# Exploring a minibinder's interface with MntR

The target is the transcriptional regulator MntR.

Target sequence: MIHESGEDYLETILLLQNETGSVRSIDIARKLGYTKASISRAMSILKKSEYIVIDGEGQIILTEKGLHKAKDVYERHQLITTYLVSALGVSMETASEDACRIEHVISEESFEKIKKYVNSL

Starting minibinder: NRLTFEEQEPAGQFDILLETAQNVMKRKGLDTPANRRALARLERQFDAAKRAGDVERMKRVTYALTRFIHELRAAQ

Here is the predicted structure of the unmutated complex.
């Protein structure tokens, strides 16, 4: 299990991969506004935990484990955001920011109830 | 054409909400020609915004879809 910041990095890697097809540490640093040292440390932790591999040219590649986790975190983000907007009337911008904080800590039971509600159940 | 980083959130949200709207319409017996036309209009507006790369317009159309869903849920 990785920290909340690790899940945020995995999500960012996924979205950059979807956008450009390749991801390097500099791409993540530019997107998030973090230092090279912070990104290097985060990538080392993700690599050690087998969420990513880094090829000989420095490309960051999600493993099957990493891809599954990144997609799971992203789904949580999207459904929690949608719930806050559609059920509670929170603004889109505020809902996205709040979802970023909630998605990592919410129980599976609570998330499944939110998912069911968003899907009109 | 690939979505930019910033386009992915509203695009994902629109897709979720589109499915929600369709499900609500079926469950409440609101799958009327008027509601289908309103939903189709939102889809065309979203697609146009996406083709234009207009993230803010994508967000505005997504918000309009949430309002449409609120109206569907309020209907008896």
């Amino acid at each position: 299990m990785i920290h909340e910041s690790g899940e945020d990095y995995l999500e960012t890697i996924l979205l950059l991969q979807n956008e450009t097809g390749s991801v390097r540490s500099i791409d993540i640093a530019r997107k998030l506004g973090y230092t090279k040292a912070s990104i290097s440390r985060a990538m080392s932790i993700l690599k050690k935990s087998e969420y990513i591999v880094i090829d000989g040219e420095g490309q960051i590649i999600l493993t099957e484990k990493g891809l599954h986790k990144a997609k799971d975190v992203y789904e949580r983000h999207q459904l929690i955001t949608t719930y806050l907007v559609s059920a509670l009337g929170v603004s889109m911008e505020t809902a996205s920011e709040d979802a970023c904080r909630i998605e990592h800590v919410i129980s599976e039971e609570s998330f499944e109830k939110i998912k069911k509600y968003v899907n009109s159940l | 054409n690939r979505l930019t980083f910033e386009e992915q959130e509203p695009a994902g949200q629109f897709d979720i909400l589109l499915e929600t709207a369709q499900n609500v319409m079926k469950r409440k017996g609101l799958d009327t020609p008027a509601n289908r036309r309103a939903l189709a209009r939102l889809e065309r507006q979203f697609d146009a915004a996406k083709r234009a790369g207009d993230v803010e317009r994508m967000k505005r159309v997504t918000y309009a879809l949430t309002r449409f869903i609120h109206e569907l849920r309020a209907a008896q």

Every structure here, and every judgment of whether a swap helps or hurts binding, is computed rather than measured.

## The first helix and the third

In the binder's first helix, E6 forms a salt bridge with target K31 but sits near the like-charged target E19. Is E6L predicted to improve on the starting design, our first baseline? No, it is a large step backward. The variant cannot be placed reliably on MntR. Leucine removes the possible repulsion along with the salt bridge, and losing the bridge probably accounts for part of the damage.

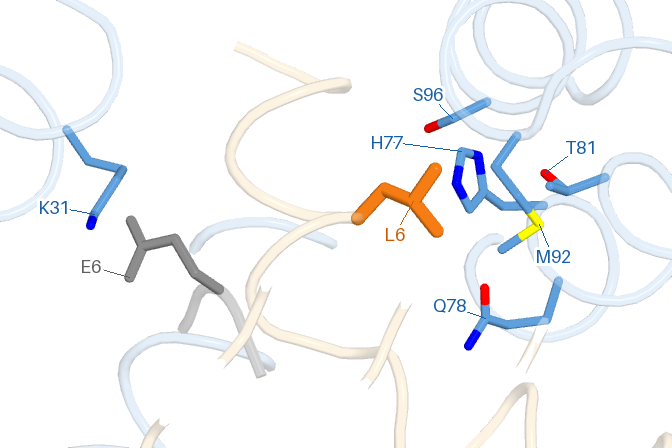
E6L laid onto the earlier design's pose, with the old side chain gray, the new one orange and target residues, including K31, H77 and Q78, blue. Each close-up shows one of several predicted models, with close polar atoms joined by dashes; only those that persist from model to model count as bonds in the text.

On the binder's third helix, R73 rests against target Y117 and hydrogen-bonds to its backbone. How does R73S change binding? It leaves predicted binding about as it is, so the baseline stands. Binder S73 and R27 both bond to the backbone of target L121, which may compensate for the lost contact.

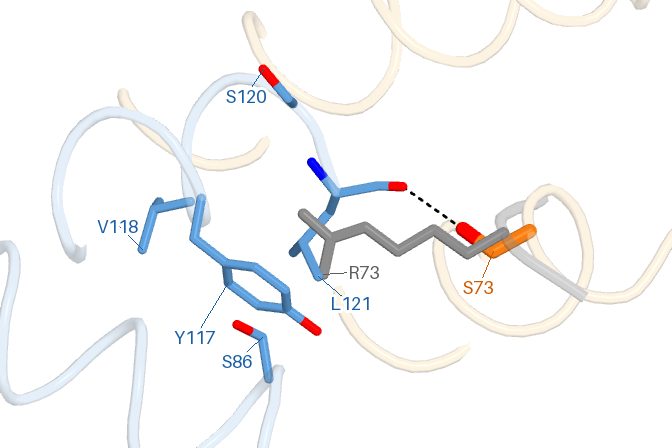
R73S with target residues Y117, V118 and L121.

Binder T66, on the same helix, lies against target V85. How does T66V rate? Beneficial, by prediction, and it becomes the baseline. V66 sits against target S86, binder K59 gains contact with target M92, and binder Q13 loses its hydrogen bond to target Q78. Valine trades threonine's hydroxyl for a methyl, which may be easier to bury here.

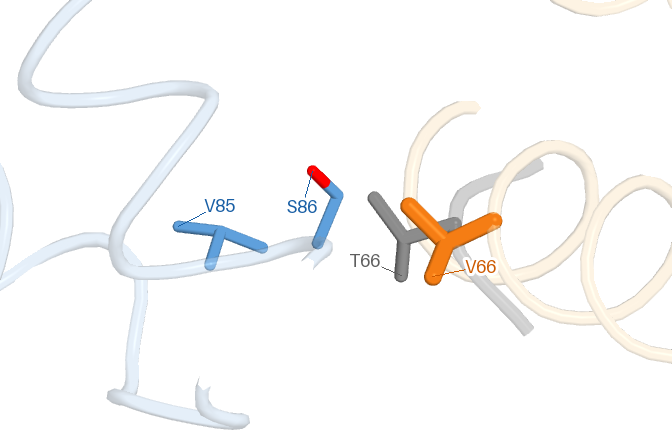
T66V beside target V85 and S86.

## Along the first helix

Binder Q13 now only grazes target Q78, T81, T82 and M92. Does Q13M show enhanced affinity over the baseline? Yes, predicted affinity is enhanced, and the swap is kept. Methionine settles against target T81, T82, V85 and M92. Its flexible, nonpolar chain probably suits this methyl-rich patch better than an amide with no hydrogen-bond partner on the target.

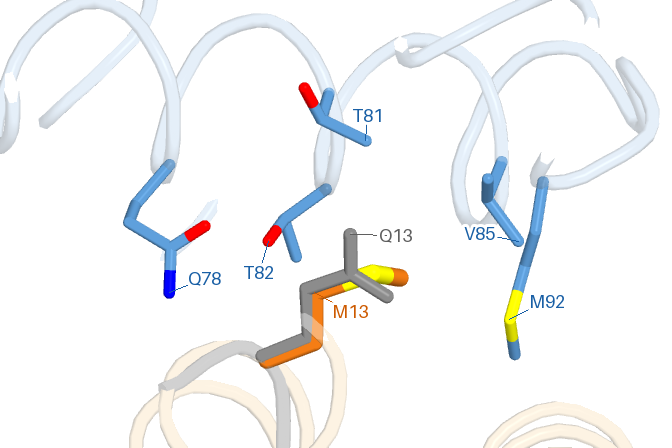
Q13M among target Q78, T81, T82, V85 and M92.

Binder F5 nestles against target T12, L15, L16 and K31, while its backbone bonds to target E19. Would F5Y make the complex more or less stable? It is predicted to be about equally stable, and the baseline keeps F5. Tyrosine makes the same contacts, suggesting that the shared aromatic ring does the work.

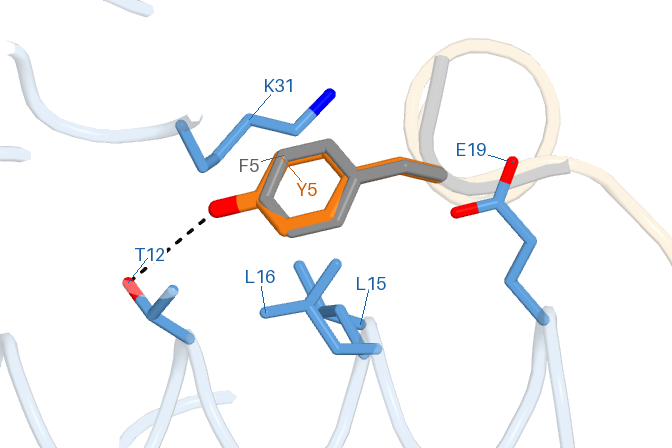
F5Y with target T12, L15, L16, E19 and K31.

Farther along the helix, binder V24 touches L121, the last residue of the target chain. Is V24L predicted to be an improvement? No, it is roughly equal, so V24 stays. The larger leucine finds no lasting target contact, which suggests that the original one contributes little.

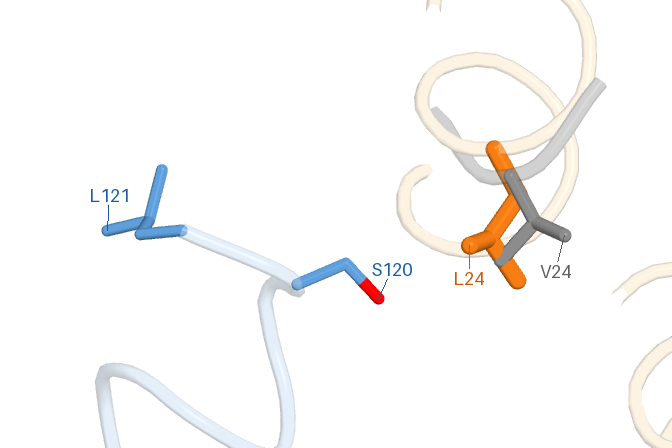
V24L near target S120 and L121.

Binder G12 only brushes target Q78. What does G12R do to binding? Predicted binding is essentially unchanged, and the swap is not kept. Arginine lies against target Y74 and Q78 and forms a salt bridge with target E75, while binder E9 loses its backbone bond to target Y74. That loss, or the cost of pinning down a flexible side chain, may cancel the gains.

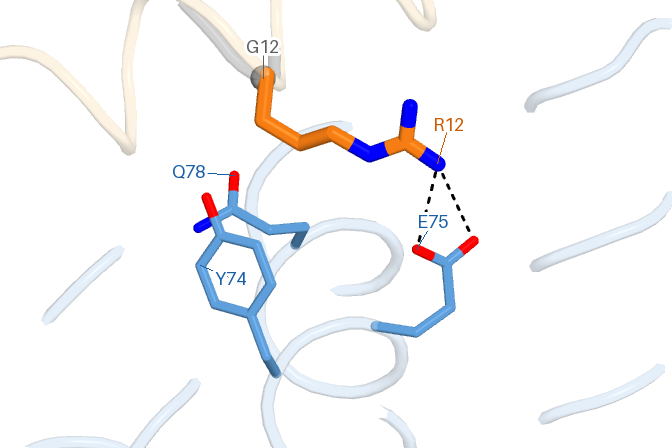
G12R with target Y74, E75 and Q78.

Binder E9 hydrogen-bonds to target H77 and S96 through its side chain, and to target Y74 and Q78 through its backbone. How should we rate E9D? Very harmful, according to the prediction, and it is dropped. Aspartate only skims target Q78, and the binder shifts. Its R2 loses bonds to the backbone of target Q17 and N18, and its F5 leaves target T12. The charge is the same, so the likely problem is reach: aspartate is one methylene shorter.

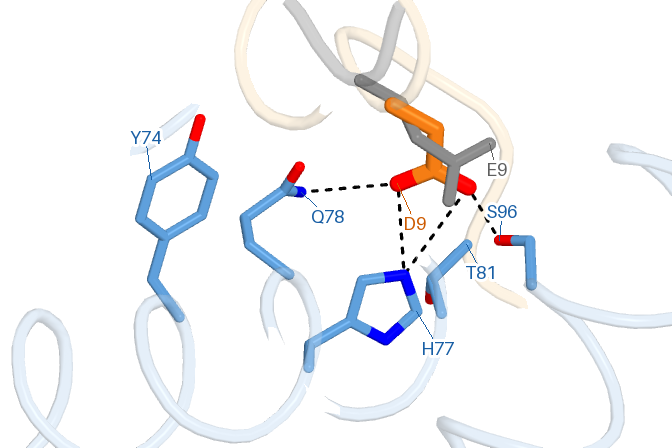
E9D with target Y74, H77, Q78 and S96.

The ring of binder F5 still lies against target T12, L15, L16 and K31. Does F5Q enhance affinity? No, predicted affinity is diminished, and F5 stays. Glutamine touches target L15 and K31 and hydrogen-bonds to the latter, but gives up T12 and L16. Although binder R2 gains contact with target T20, binder E6 loses its salt bridge and E9 a backbone bond. A new polar contact seems a poor exchange for the ring's broad nonpolar surface.

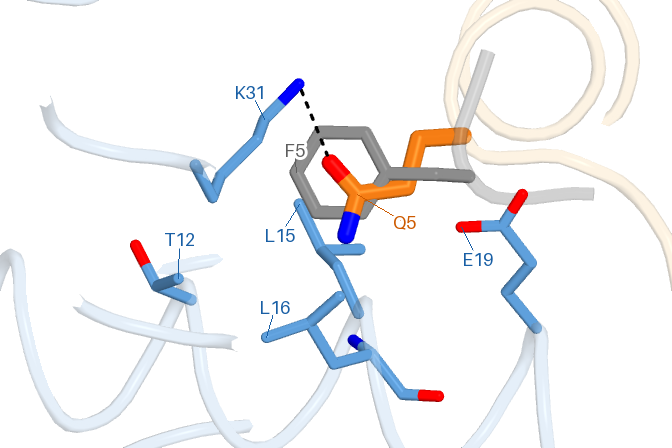
F5Q beside target T12, L15, L16 and K31.

## Across the binding face

Binder Q8 bonds to target L15, N18 and Y74, next to the network around binder E9. Binder R27 bonds to the backbone of target S120 and L121, and binder K59 leans on target M92. Are Q8I, E9L, R27V and K59F together predicted to beat the baseline? No, they are a long step backward, and none is kept. No dependable bound arrangement emerges. Removing three hydrogen-bonding side chains is a plausible cause, though no single swap can be blamed.

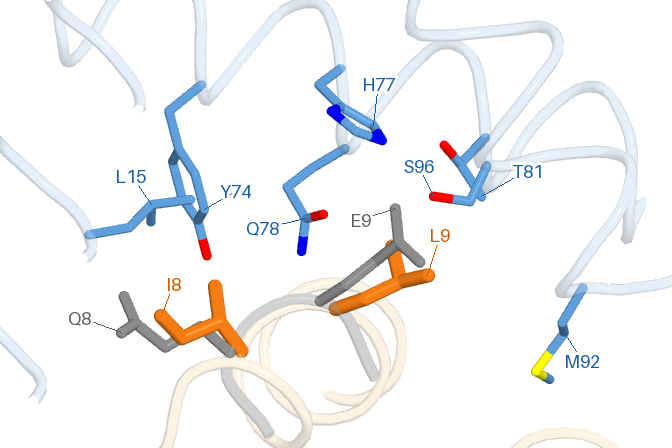
Q8I and E9L with target L15, Y74, H77, Q78 and S96.

In the binder's opening loop, R2 bonds to the backbone of target Q17 and N18, near the patch under binder F5. On the third helix, binder K59 and Y63 both meet target M92, and Y63 also touches target V85. How do R2D, F5G, K59W and Y63M together change binding? They severely erode predicted binding and are discarded. The binder's placement becomes uncertain. Losing the F5 ring probably contributes, given F5Q, but the charge reversal and the third-helix swaps could matter too.

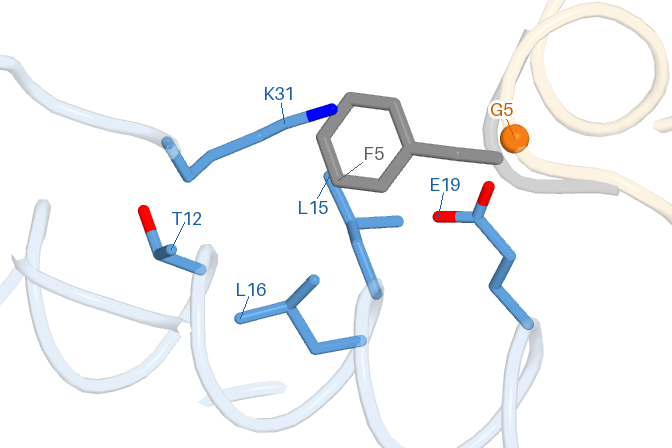
F5G with target T12, L15, L16, E19 and K31.

Binder E6 still pairs with target K31, close to target E19. Would E6K leave the complex more or less stable? Less stable, the prediction says, so E6 remains. Lysine could in principle pair with target E19, yet it makes no persistent target contact. Together with E6L, this suggests that the salt bridge is worth the nearby like charge. The contacts do not explain why leucine's penalty is larger.

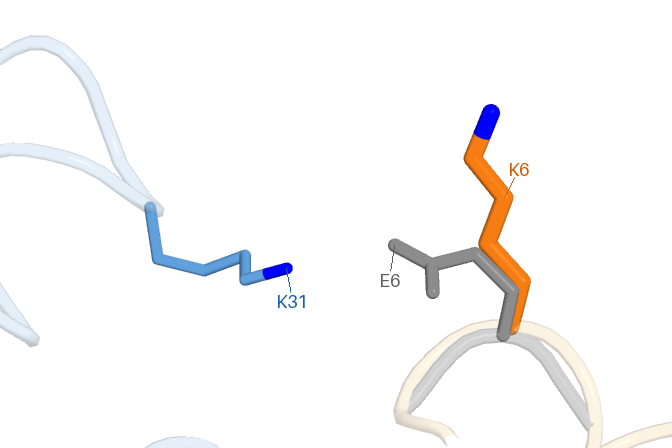
E6K and target K31.

## Facing the target's C-terminal end

Binder T20, in the first helix, bonds to the backbone of target V118 and touches target L121. Is T20D predicted to be an improvement? No, it is a major setback and is rejected. There is no trustworthy complex to inspect. Aspartate normally cannot donate a hydrogen bond as threonine does, and its charge may be unwelcome near backbone carbonyl oxygens.

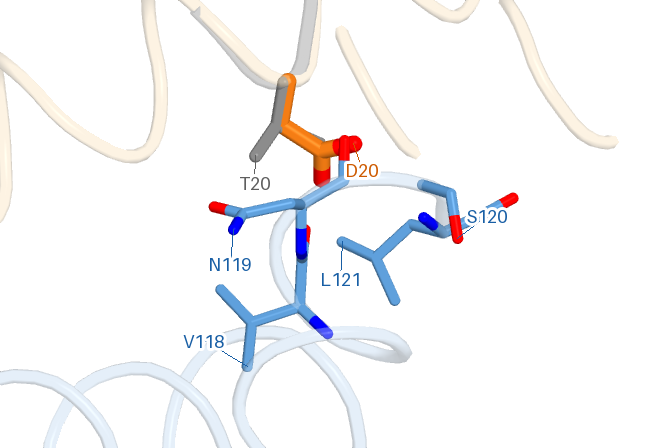
T20D laid onto the earlier design's pose, with target V118, N119, S120 and L121.

T20Y keeps a hydroxyl at the position where threonine meets target V118 and L121, but puts it on a large ring. How does this affect binding? It weakens predicted binding, and the baseline holds. Tyrosine rests on target V118 and S120, without the hydrogen bond or the L121 contact. The site may prefer something more compact.

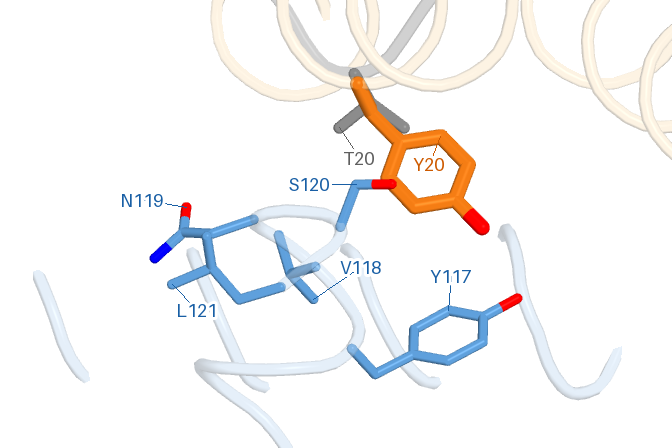
T20Y with target residues Y117 through L121.

Binder F5 covers the patch around target L15, and binder T20 meets target V118 and L121. The binder's Q22, in the first helix, has no regular target partner, while its T62, in the third, touches target M92. How does the combination of F5Y, T20P, Q22R and T62V rate? Most likely beneficial, as computed, and all four enter the baseline.

Y5 keeps the ring contacts and bonds to target T12, though its backbone bond to target E19 goes. P20 lies against target N119 and L121, V62 stays on target M92, and R22 remains unengaged. Elsewhere, binder T4 reaches target E19, the backbone of binder Q8 bonds to target Q78, and binder N23 loses a bond to target N119. F5Y alone made little difference, so the gain may come from the other swaps or from their combination.

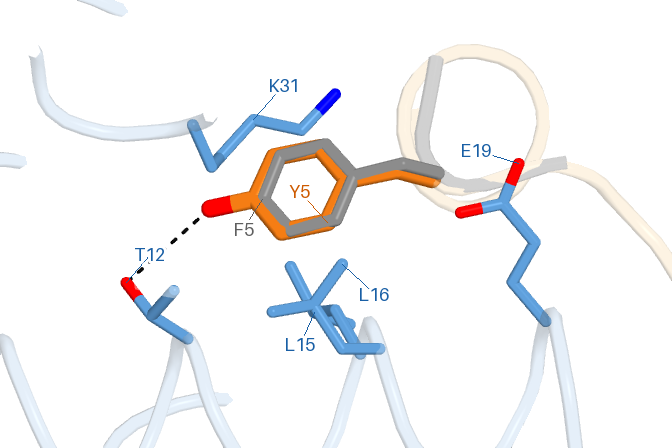
F5Y among target T12, L15, L16, E19 and K31.

Binder P20 contacts target N119 and L121, and binder H70, on the third helix, bonds to the backbone of target S86. Neither N1 in the binder's opening loop nor F46 in its second helix holds on to MntR. Do N1Q, P20A, F46M and H70N together enhance affinity? No, predicted affinity is comparable, and none is carried forward. A20 still touches target L121, while N70 scarcely reaches target S86. Binder N23, V24 and R27 gain contacts with the target's last residues, perhaps offsetting the losses. Proline does not appear essential.

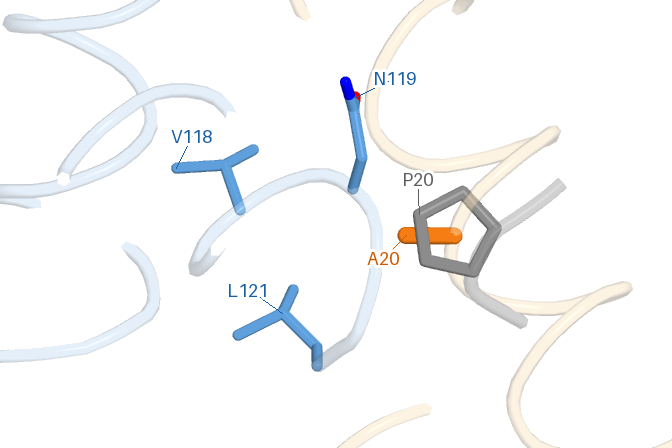
P20A near target V118, N119 and L121.

## The middle of the interface and its flanks

Binder Y5 covers target T12, L15, L16 and K31, and the side chain of binder E9 bonds to target H77 and S96. Along the same helix, L17 rests on target T82 and R27 bonds to target L121. Would Y5M, E9F, L17A and R27V together make the complex more or less stable? It is predicted to be far less stable, so the baseline is unchanged.

M5 retains part of the ring's footprint. F9 contacts target L15, Y74, H77 and Q78 but cannot make glutamate's side-chain bonds. A17 only grazes target L121, and V27 has no steady partner. Binder M13 and I69 gain contacts with target T82 and L121, respectively. Given E9D, the lost glutamate is a reasonable suspect, though the four effects cannot be separated.

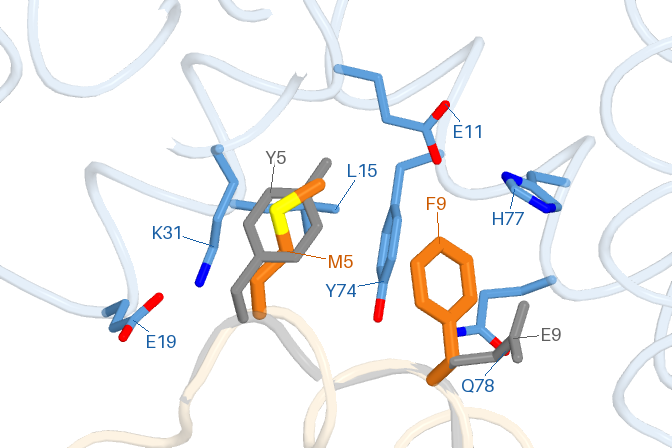
E9F and Y5M with target L15, K31, Y74, H77 and Q78.

In the baseline, binder L17 leans on target T82. Does L17R show enhanced affinity? No, modelled affinity is diminished, and leucine stays. Arginine touches target T82 and S86 and bonds to the backbone of target V118 and L121. However, binder P20 and R27 lose their hold on target L121, and binder H70 loses its bond to target S86. The long side chain seems to gain its contacts at its neighbors' expense.

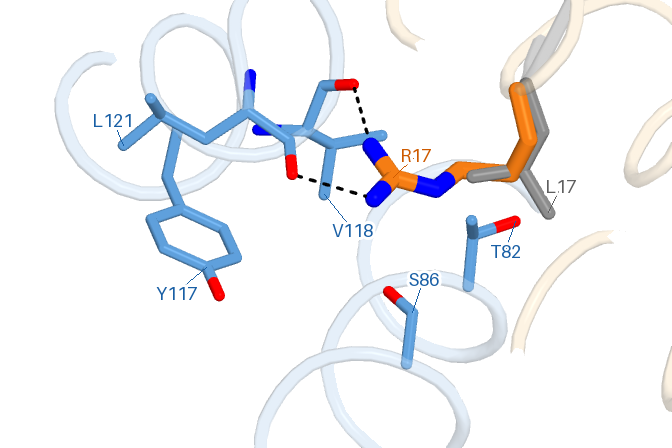
L17R with target T82, S86, V118 and L121.

## The whole interface

The best design carries T66V, Q13M and the joint set of F5Y, T20P, Q22R and T62V. It is predicted to bind far better than the starting design, and its modelled interface is a confident one.

Final sequence: NRLTYEEQEPAGMFDILLEPARNVMKRKGLDTPANRRALARLERQFDAAKRAGDVERMKRVVYALVRFIHELRAAQ

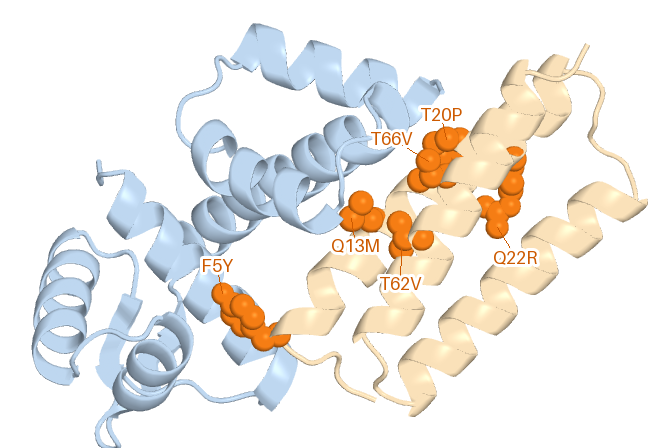
The final complex, with MntR pale blue, the binder pale orange and side chains that differ from the start shown as orange spheres.

The predictions favor a binder anchored by the beginning of its first helix. Position 5 wants an aromatic ring, phenylalanine or tyrosine, over target T12, L15, L16 and K31. Position 6 does best with glutamate facing target K31, and position 9 appears to need glutamate's full length to reach target H77 and S96.

In the middle of the interface, they favor nonpolar side chains: methionine at binder position 13 against target T81, V85 and M92, and valine at 66 beside target S86. Each of these helps as a single swap. At position 17, leucine on target T82 is preferred to arginine. Position 20, facing the target's C-terminal end, seems to suit a small, uncharged residue such as threonine, proline or alanine, though the last two appear only alongside other swaps.

The predictions argue against shortening binder E9, breaking the salt bridge from E6, removing the ring at position 5, or putting negative charge or bulk at position 20. They also favor judging a swap by its effect on the whole interface, since arginine at position 12 or 17 adds contacts of its own while others disappear, and neither improves predicted binding.